A β-strand next to a helix poses a double chemical problem: a binder must pair with the strand's polar backbone while covering the greasy side chains alongside it. The target here, a UBC core domain-containing protein from green plants, presented such a site. All structures and binding effects were predicted computationally, and none was measured.

Target sequence: MVSRVNEGTFKLTLQFMEDYPNKPPTVRFVSRMFHPNIYADGSICLDILQNQWSPIYDVAAILTSIQSLLCDPNPNSPANSEAARMFSENKREYNRRVREIVEQSWTAD

The starting minibinder had 92 residues: ERRRWPGAKLTVRLTFNRGGDTFLRLRLETGDRRHQVDAYLPRASRDERRRFYRAFLRALFAAAGPPPPPPFVLDFSRDGSPAAASVLRFLR

Modelled complex:
């Protein structure tokens, strides 16, 4: 049984500023999320959106990295302390909470 | 000729399941213009979805200039537009 975020319906926005592509766009989830690396306001703790950005990355690289992050949380970049603690210390409860978000995402569509 | 989008906003709705179906809605807002495109890719593996994102977004931004006016739907499960055919060939 797979309970990671490897399915569902998710909405996010990318806001491109005057300094793009020298700096990354602002990326934020609009959908309700429960994930170690996603802040409550929907912003994302992800290195290519922060100090590892490169002007050669494009939107496809961003979406690919976000999809990977949904499936494989990074324990070294906690943005949601409850989700991060649960992921490391109570995987069964973490998986249950993820299933709730995934099920909710289907009906929100 | 690299395109630049100061002030643009891209809204992405990403739907996927373990069966490999991917449905993508992109809405691009630039100045006073707004474009929306829907794309559907059935039965894609995780790696195929990644390649699809790369190919689809590259084609949308690079090959045809501004995105087409809404509403339109790109259904990659059918023989269709040159952009859809190009993305499907890339994924094969």
């Amino acid at each position: 049984m797979v309970s990671r975020v490897n399915e569902g319906t998710f909405k996010l926005t990318l806001q491109f500023m005057e300094d793009y592509p020298n700096k990354p766009p602002t990326v934020r989830f609009v959908s309700r999320m429960f994930h170690p690396n996603i802040y409550a306001d929907g912003s994302i703790c992800l290195d290519i959106l922060q100090n590892q950005w490169s002007p050669i990355y494009d939107v496809a690289a961003i979406l690919t990295s976000i999809q990977s992050l949904l499936c494989d949380p990074n324990p070294n970049s906690p943005a949601n302390s409850e989700a991060a603690r649960m992921f490391s210390e109570n995987k069964r409860e973490y998986n249950r909470r993820v299933r709730e978000i995934v099920e909710q995402s289907w009906t929100a569509d | 000729e690299r395109r630049r989008w100061p002030g643009a906003k891209l809204t992405v709705r990403l739907t996927f399941n373990r069966g490999g179906d991917t449905f993508l809605r992109l809405r691009l807002e630039t100045g006073d213009r707004r474009h929306q495109v829907d794309a559907y890719l059935p039965r894609a593996s995780r790696d195929e979805r990644r390649r699809f994102y790369r190919a689809f977004l590259r084609a949308l931004f690079a090959a045809a200039g501004p995105p087409p006016p809404p509403p339109f739907v790109l259904d990659f499960s059918r023989d269709g537009s040159p952009a859809a055919a190009s993305v499907l060939r890339f994924l094969r």

Its first strand paired with target G8 to F16, and its first helix lay against target V59 to Q67. Each design was compared with the baseline, the best design up to that point. Residues belong to the binder unless assigned to the target.

## R2A and R18L

The R2A/R18L variant was predicted to bind more weakly than the baseline. R2 had only grazed target P55, but R18 had formed a salt bridge with target E7, which leucine cannot do. W5 and A8 also stopped packing against target F16, so the cause was not isolated.

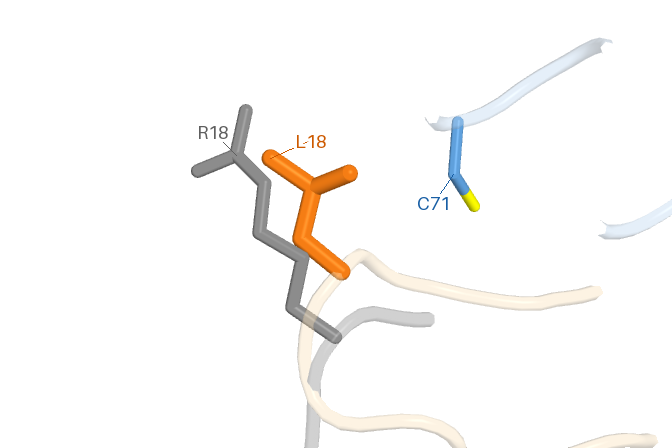
R18L near target C71, with the old binder overlaid on the new pose (old side chain gray, new orange, target blue). In every panel, a dashed line is a polar contact in that particular model; only those that persist from model to model count as bonds in the text.

## F16V and R50L

F16V with R50L was neutral for predicted binding. Valine kept the backbone hydrogen bond to target G8 but no longer reached target F10, while leucine at 50 rested on target A60 instead of T64. Either both were tolerated or their effects cancelled.

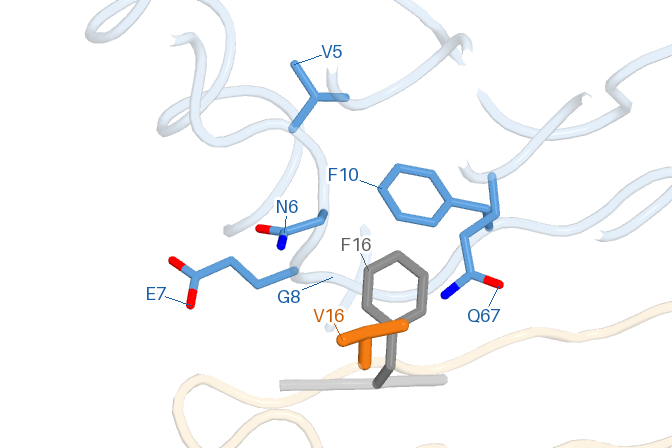
F16V with target N6, E7, G8 and F10.

## P6A and S81R

Following P6A and S81R, predicted binding was enhanced. Alanine lay against target E18 as proline had, and position 81 had no lasting target contact before or after. The contacts did not explain the gain. This design became the baseline.

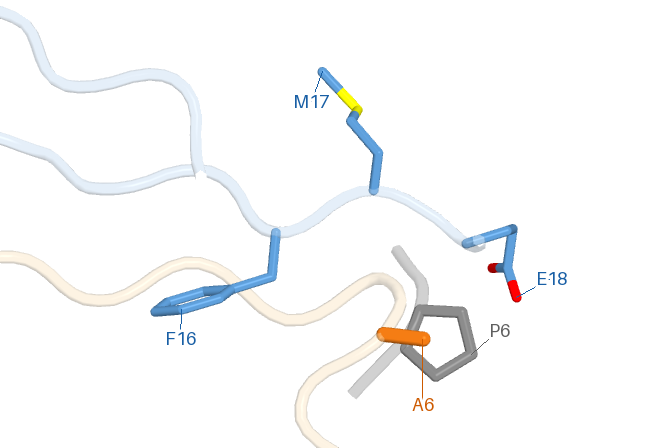
P6A beside target F16, M17 and E18.

## A6G and R13E

Together, A6G and R13E appeared to impair binding in the model. Glycine, lacking a side chain, only brushed target E18 and may have loosened the loop. Glutamate at 13 kept arginine's contact with target T9 but lost that with the acidic D109.

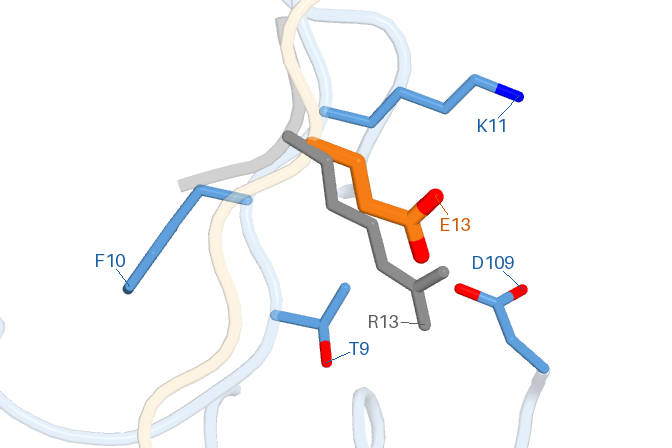
R13E with target T9, K11 and D109.

## L10A and F16Y

The predicted effect of L10A with F16Y was detrimental. Alanine still paired with target L14 but offered less nonpolar surface. Tyrosine, which adds a hydroxyl to the ring, lost contact with target V5 and F10. Poorer packing at either position could have been responsible.

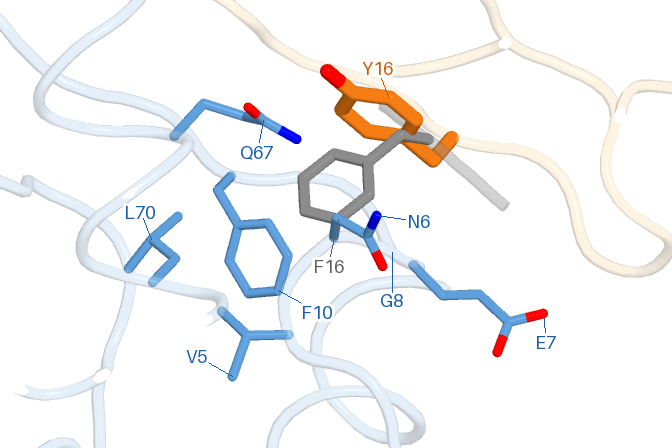
F16Y with target V5, N6, E7 and F10.

## N17L

The N17L variant bound more strongly than the baseline in the prediction. Asparagine had skimmed target N6 and E7, whereas leucine made no persistent target contact. The benefit was probably indirect, since R2, F16 and R50 gained packing against target P21, Q67 and A60, respectively. N17L was carried forward.

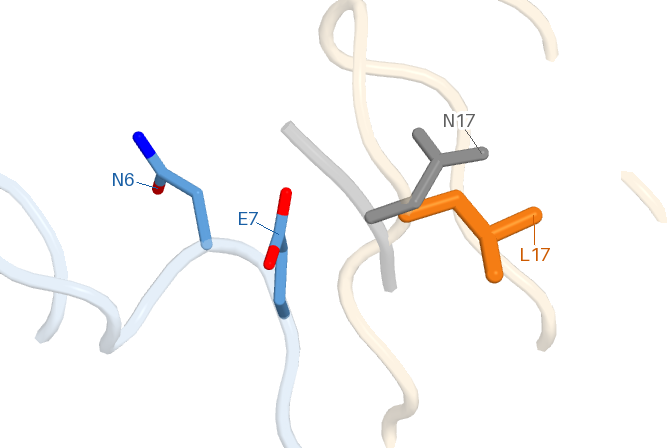
N17L near target N6 and E7.

## R3F and A8F

R3F with A8F was a heavy loser for predicted binding. F8 kept its backbone hydrogen bonds to target Q15 and F16, but F3 lost arginine's faint contact with target Y20 and P21. R2 also let go of target P21 and I56, suggesting that the added bulk disturbed the binder's N-terminus.

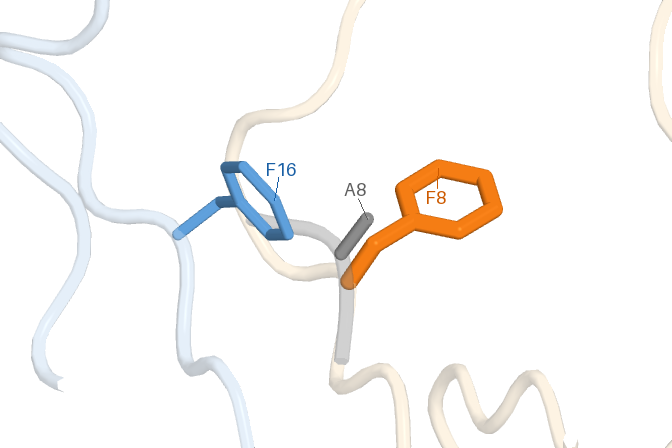
A8F beside target F16.

## R2P and R13E

After R2P and R13E, computed binding improved. Proline kept the contact with target P21 but gave up hydrogen bonds to the backbone of target P55 and I56; its rigidity may have compensated. Glutamate at 13 packed against target K11 instead of T9, a plausible charge match. R13E had fared worse alongside A6G, so its own contribution remained uncertain. Both mutations entered the baseline.

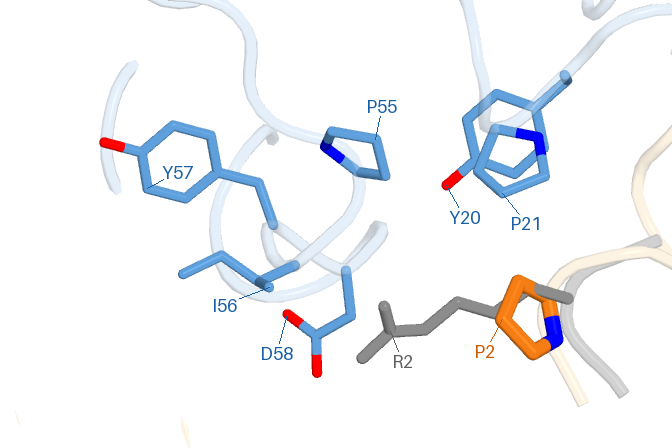
R2P with target P21, P55 and I56.

## A8S

When modeled, A8S appeared to leave binding unaffected. Position 8 held target Q15 and F16 through backbone hydrogen bonds, which the small serine formed just as alanine had.

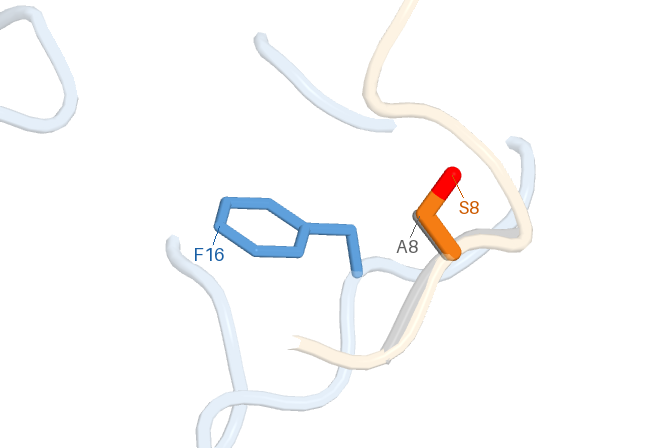
A8S beside target F16.

## K9Q and L41M

The expected effect of K9Q with L41M on affinity was beneficial. Lysine had packed against target T13, which glutamine hardly touched. The flexible methionine just reached target Q67, where leucine had made no stable contact, and R18 gained packing against target E7. This became the baseline.

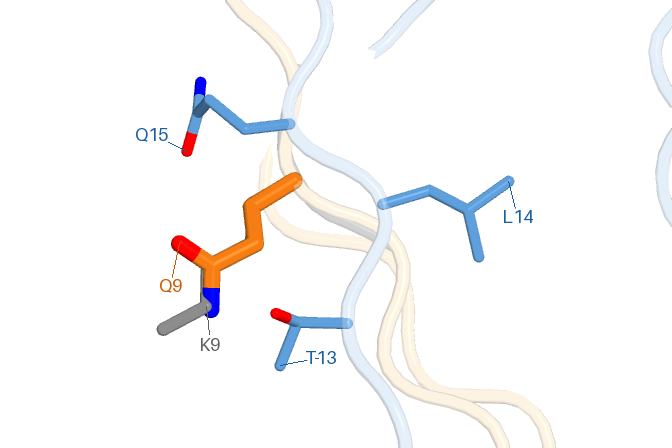
K9Q with target T13, L14 and Q15.

## Q9K

The Q9K variant was predicted to bind about as strongly as the baseline, although lysine restored the packing against target T13. Because this reversal left M41 in place, it pointed to L41M as the likelier source of the preceding gain. Q9 stayed.

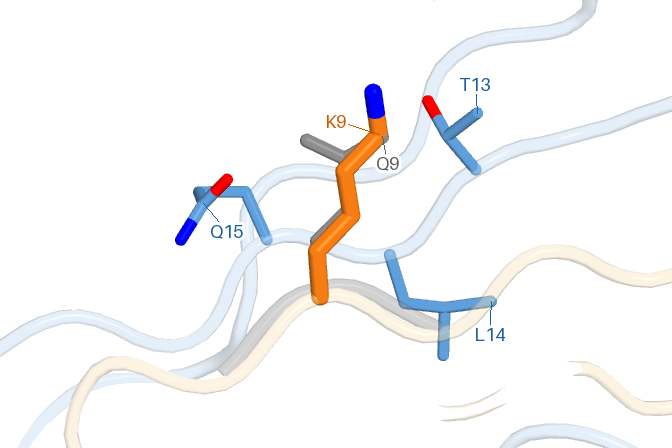
Q9K with target T13, L14 and Q15.

## V12K and F16T

V12K with F16T lost badly in predicted binding, and the binder shifted on the target. Lysine still paired with target L12 but placed a charge against that nonpolar residue. Threonine lost the ring's packing against target F10, Q67, L70 and C71. Since valine at 16 had been tolerated in an earlier pair, added polarity seemed a likelier cause than size alone.

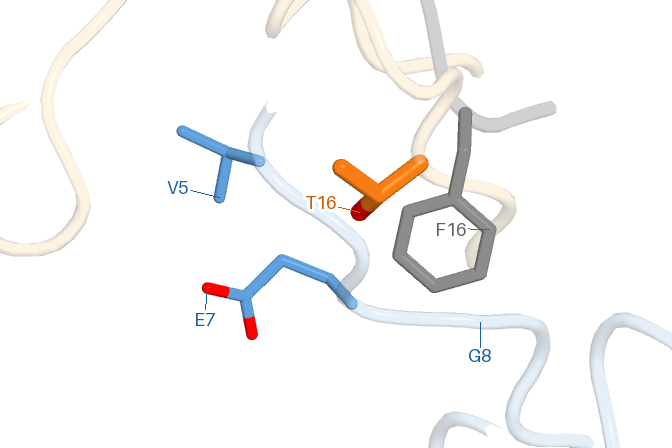
F16T with target V5, E7 and G8, the old binder overlaid on the new pose.

## R46N and Y53V

Following R46N and Y53V, predicted binding was reduced. Asparagine kept a hydrogen bond to target S68 but no longer reached target T64 or S65. Valine still touched target A60 and L63 but lost target T64 and tyrosine's hydrogen bond to Q67. Both side chains were probably too short to span this stretch of helix.

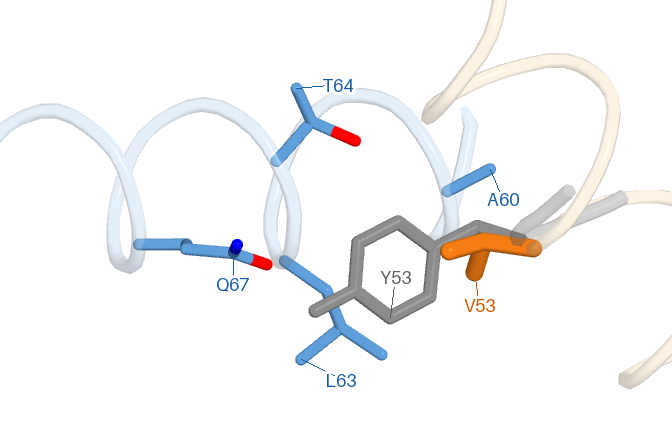
Y53V against target A60, L63, T64 and Q67.

## R18Q

In the model, R18Q left binding essentially unchanged. Glutamine gave up the salt bridge to target E7 but kept the packing against target V5 and E7 and the backbone hydrogen bond to V5. The charge therefore seemed dispensable when a long polar side chain remained.

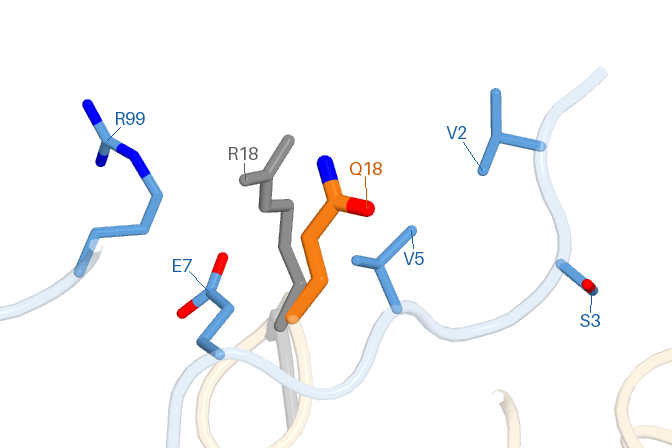
R18Q with target V5 and E7.

## W5F and M41N

The computed effect of W5F with M41N was strongly detrimental. Phenylalanine touched target F16, Y20 and V59 as tryptophan had, though with a smaller ring. Asparagine lost methionine's light contact with target Q67. R18 also left target V5, and R46 lost its hydrogen bond to target S65, hinting at a wider disturbance.

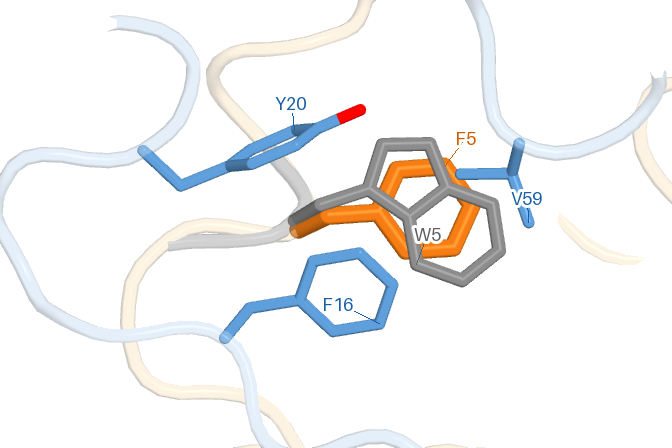
W5F against target F16, Y20 and V59.

## E13D and R54K

In the E13D/R54K variant, predicted binding roughly matched the baseline. Aspartate packed against target K11, which glutamate now only grazed. Lysine stayed on target A60 but lost the salt bridge to target D58. Both mutations conserved charge, and any effects were small or offsetting.

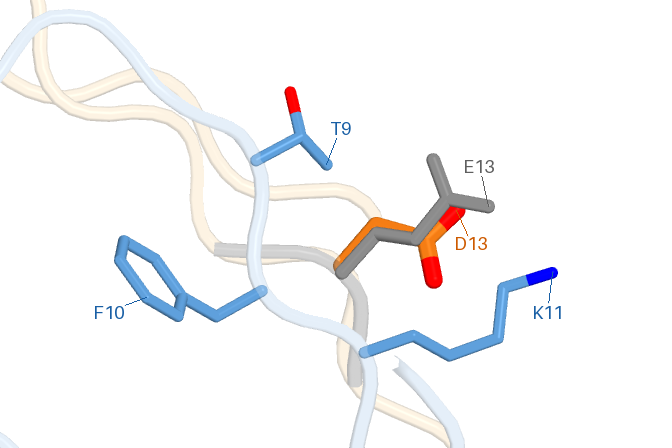
E13D with target T9, F10 and K11.

## M41Q and R49S

M41Q with R49S fared far worse in predicted binding. Glutamine lost the slight contact with target Q67, and the short serine lost arginine's hydrogen bond to target S68. Both designs with a polar residue at 41 had now dropped steeply, suggesting a nonpolar supporting role, though neither isolated it.

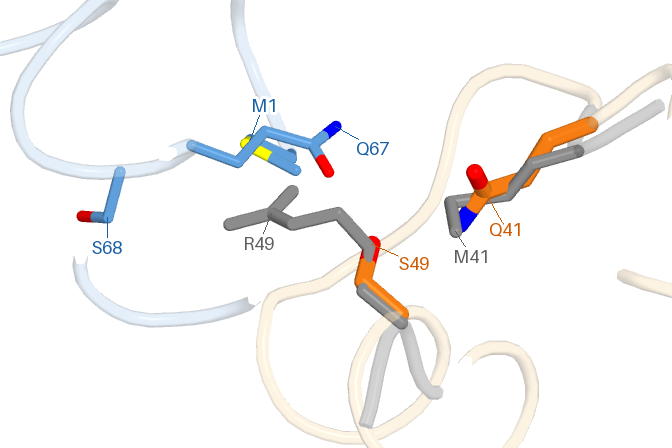
R49S and M41Q near target Q67 and S68.

## A6L

Following A6L, predicted binding was essentially unaltered. Leucine kept the contact with target E18 and added target Y20, while L57 lost its packing against target L63. The loop evidently had room for a larger side chain, without net benefit.

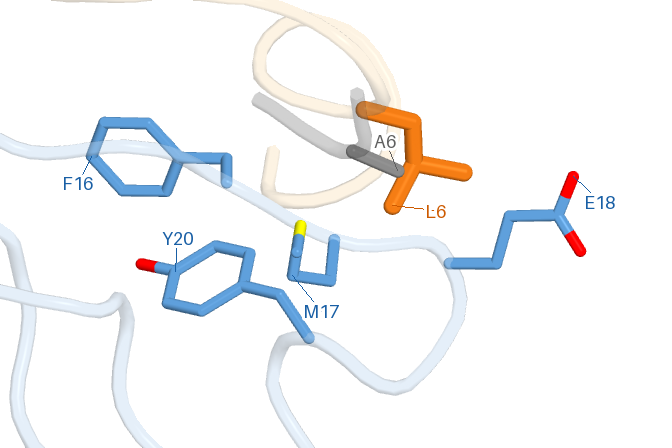
A6L with target E18 and Y20.

## What the predictions favored

The best design combined R2P, P6A, K9Q, R13E, N17L, L41M and S81R, and was predicted to bind far better than the start, with a confidently modeled interface.

Final sequence: EPRRWAGAQLTVELTFLRGGDTFLRLRLETGDRRHQVDAYMPRASRDERRRFYRAFLRALFAAAGPPPPPPFVLDFSRDGRPAAASVLRFLR

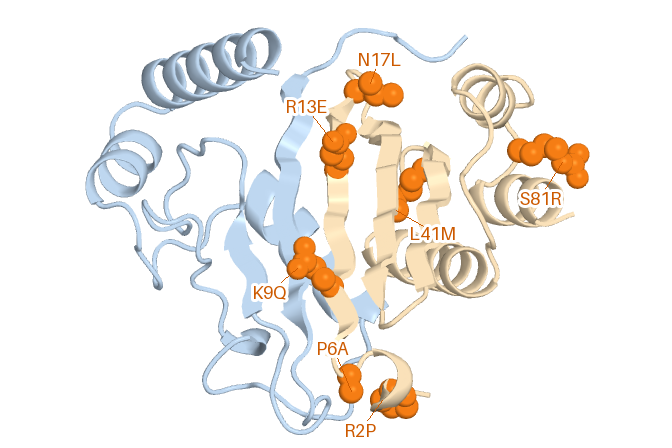
The final complex, with the target pale blue, the binder pale orange and side chains changed from the start as orange spheres.

The predictions favored a strand paired with the target's backbone through positions 7, 8, 10, 12, 14 and 16. Nonpolar side chains suited this edge: L10 against target L14, V12 against target L12, and F16 against target F10, L70 and C71. Nearby, W5 covered target F16, Y20 and V59.

Along the target's helix, they favored L57 over its nonpolar residues and long hydrogen-bonding side chains beyond: Y53 for target Q67, and R46 and R49 for target S68. Leucine at 17 and probably methionine at 41 helped with little direct contact. Positions 9 and 18 accepted either glutamine or a basic residue.

The changes to avoid, all inferred from paired mutations, were polar residues at 12, 16 or 41, glycine at 6, bulky rings at 3 or 8, and smaller side chains at 5, 10, 46, 49 or 53.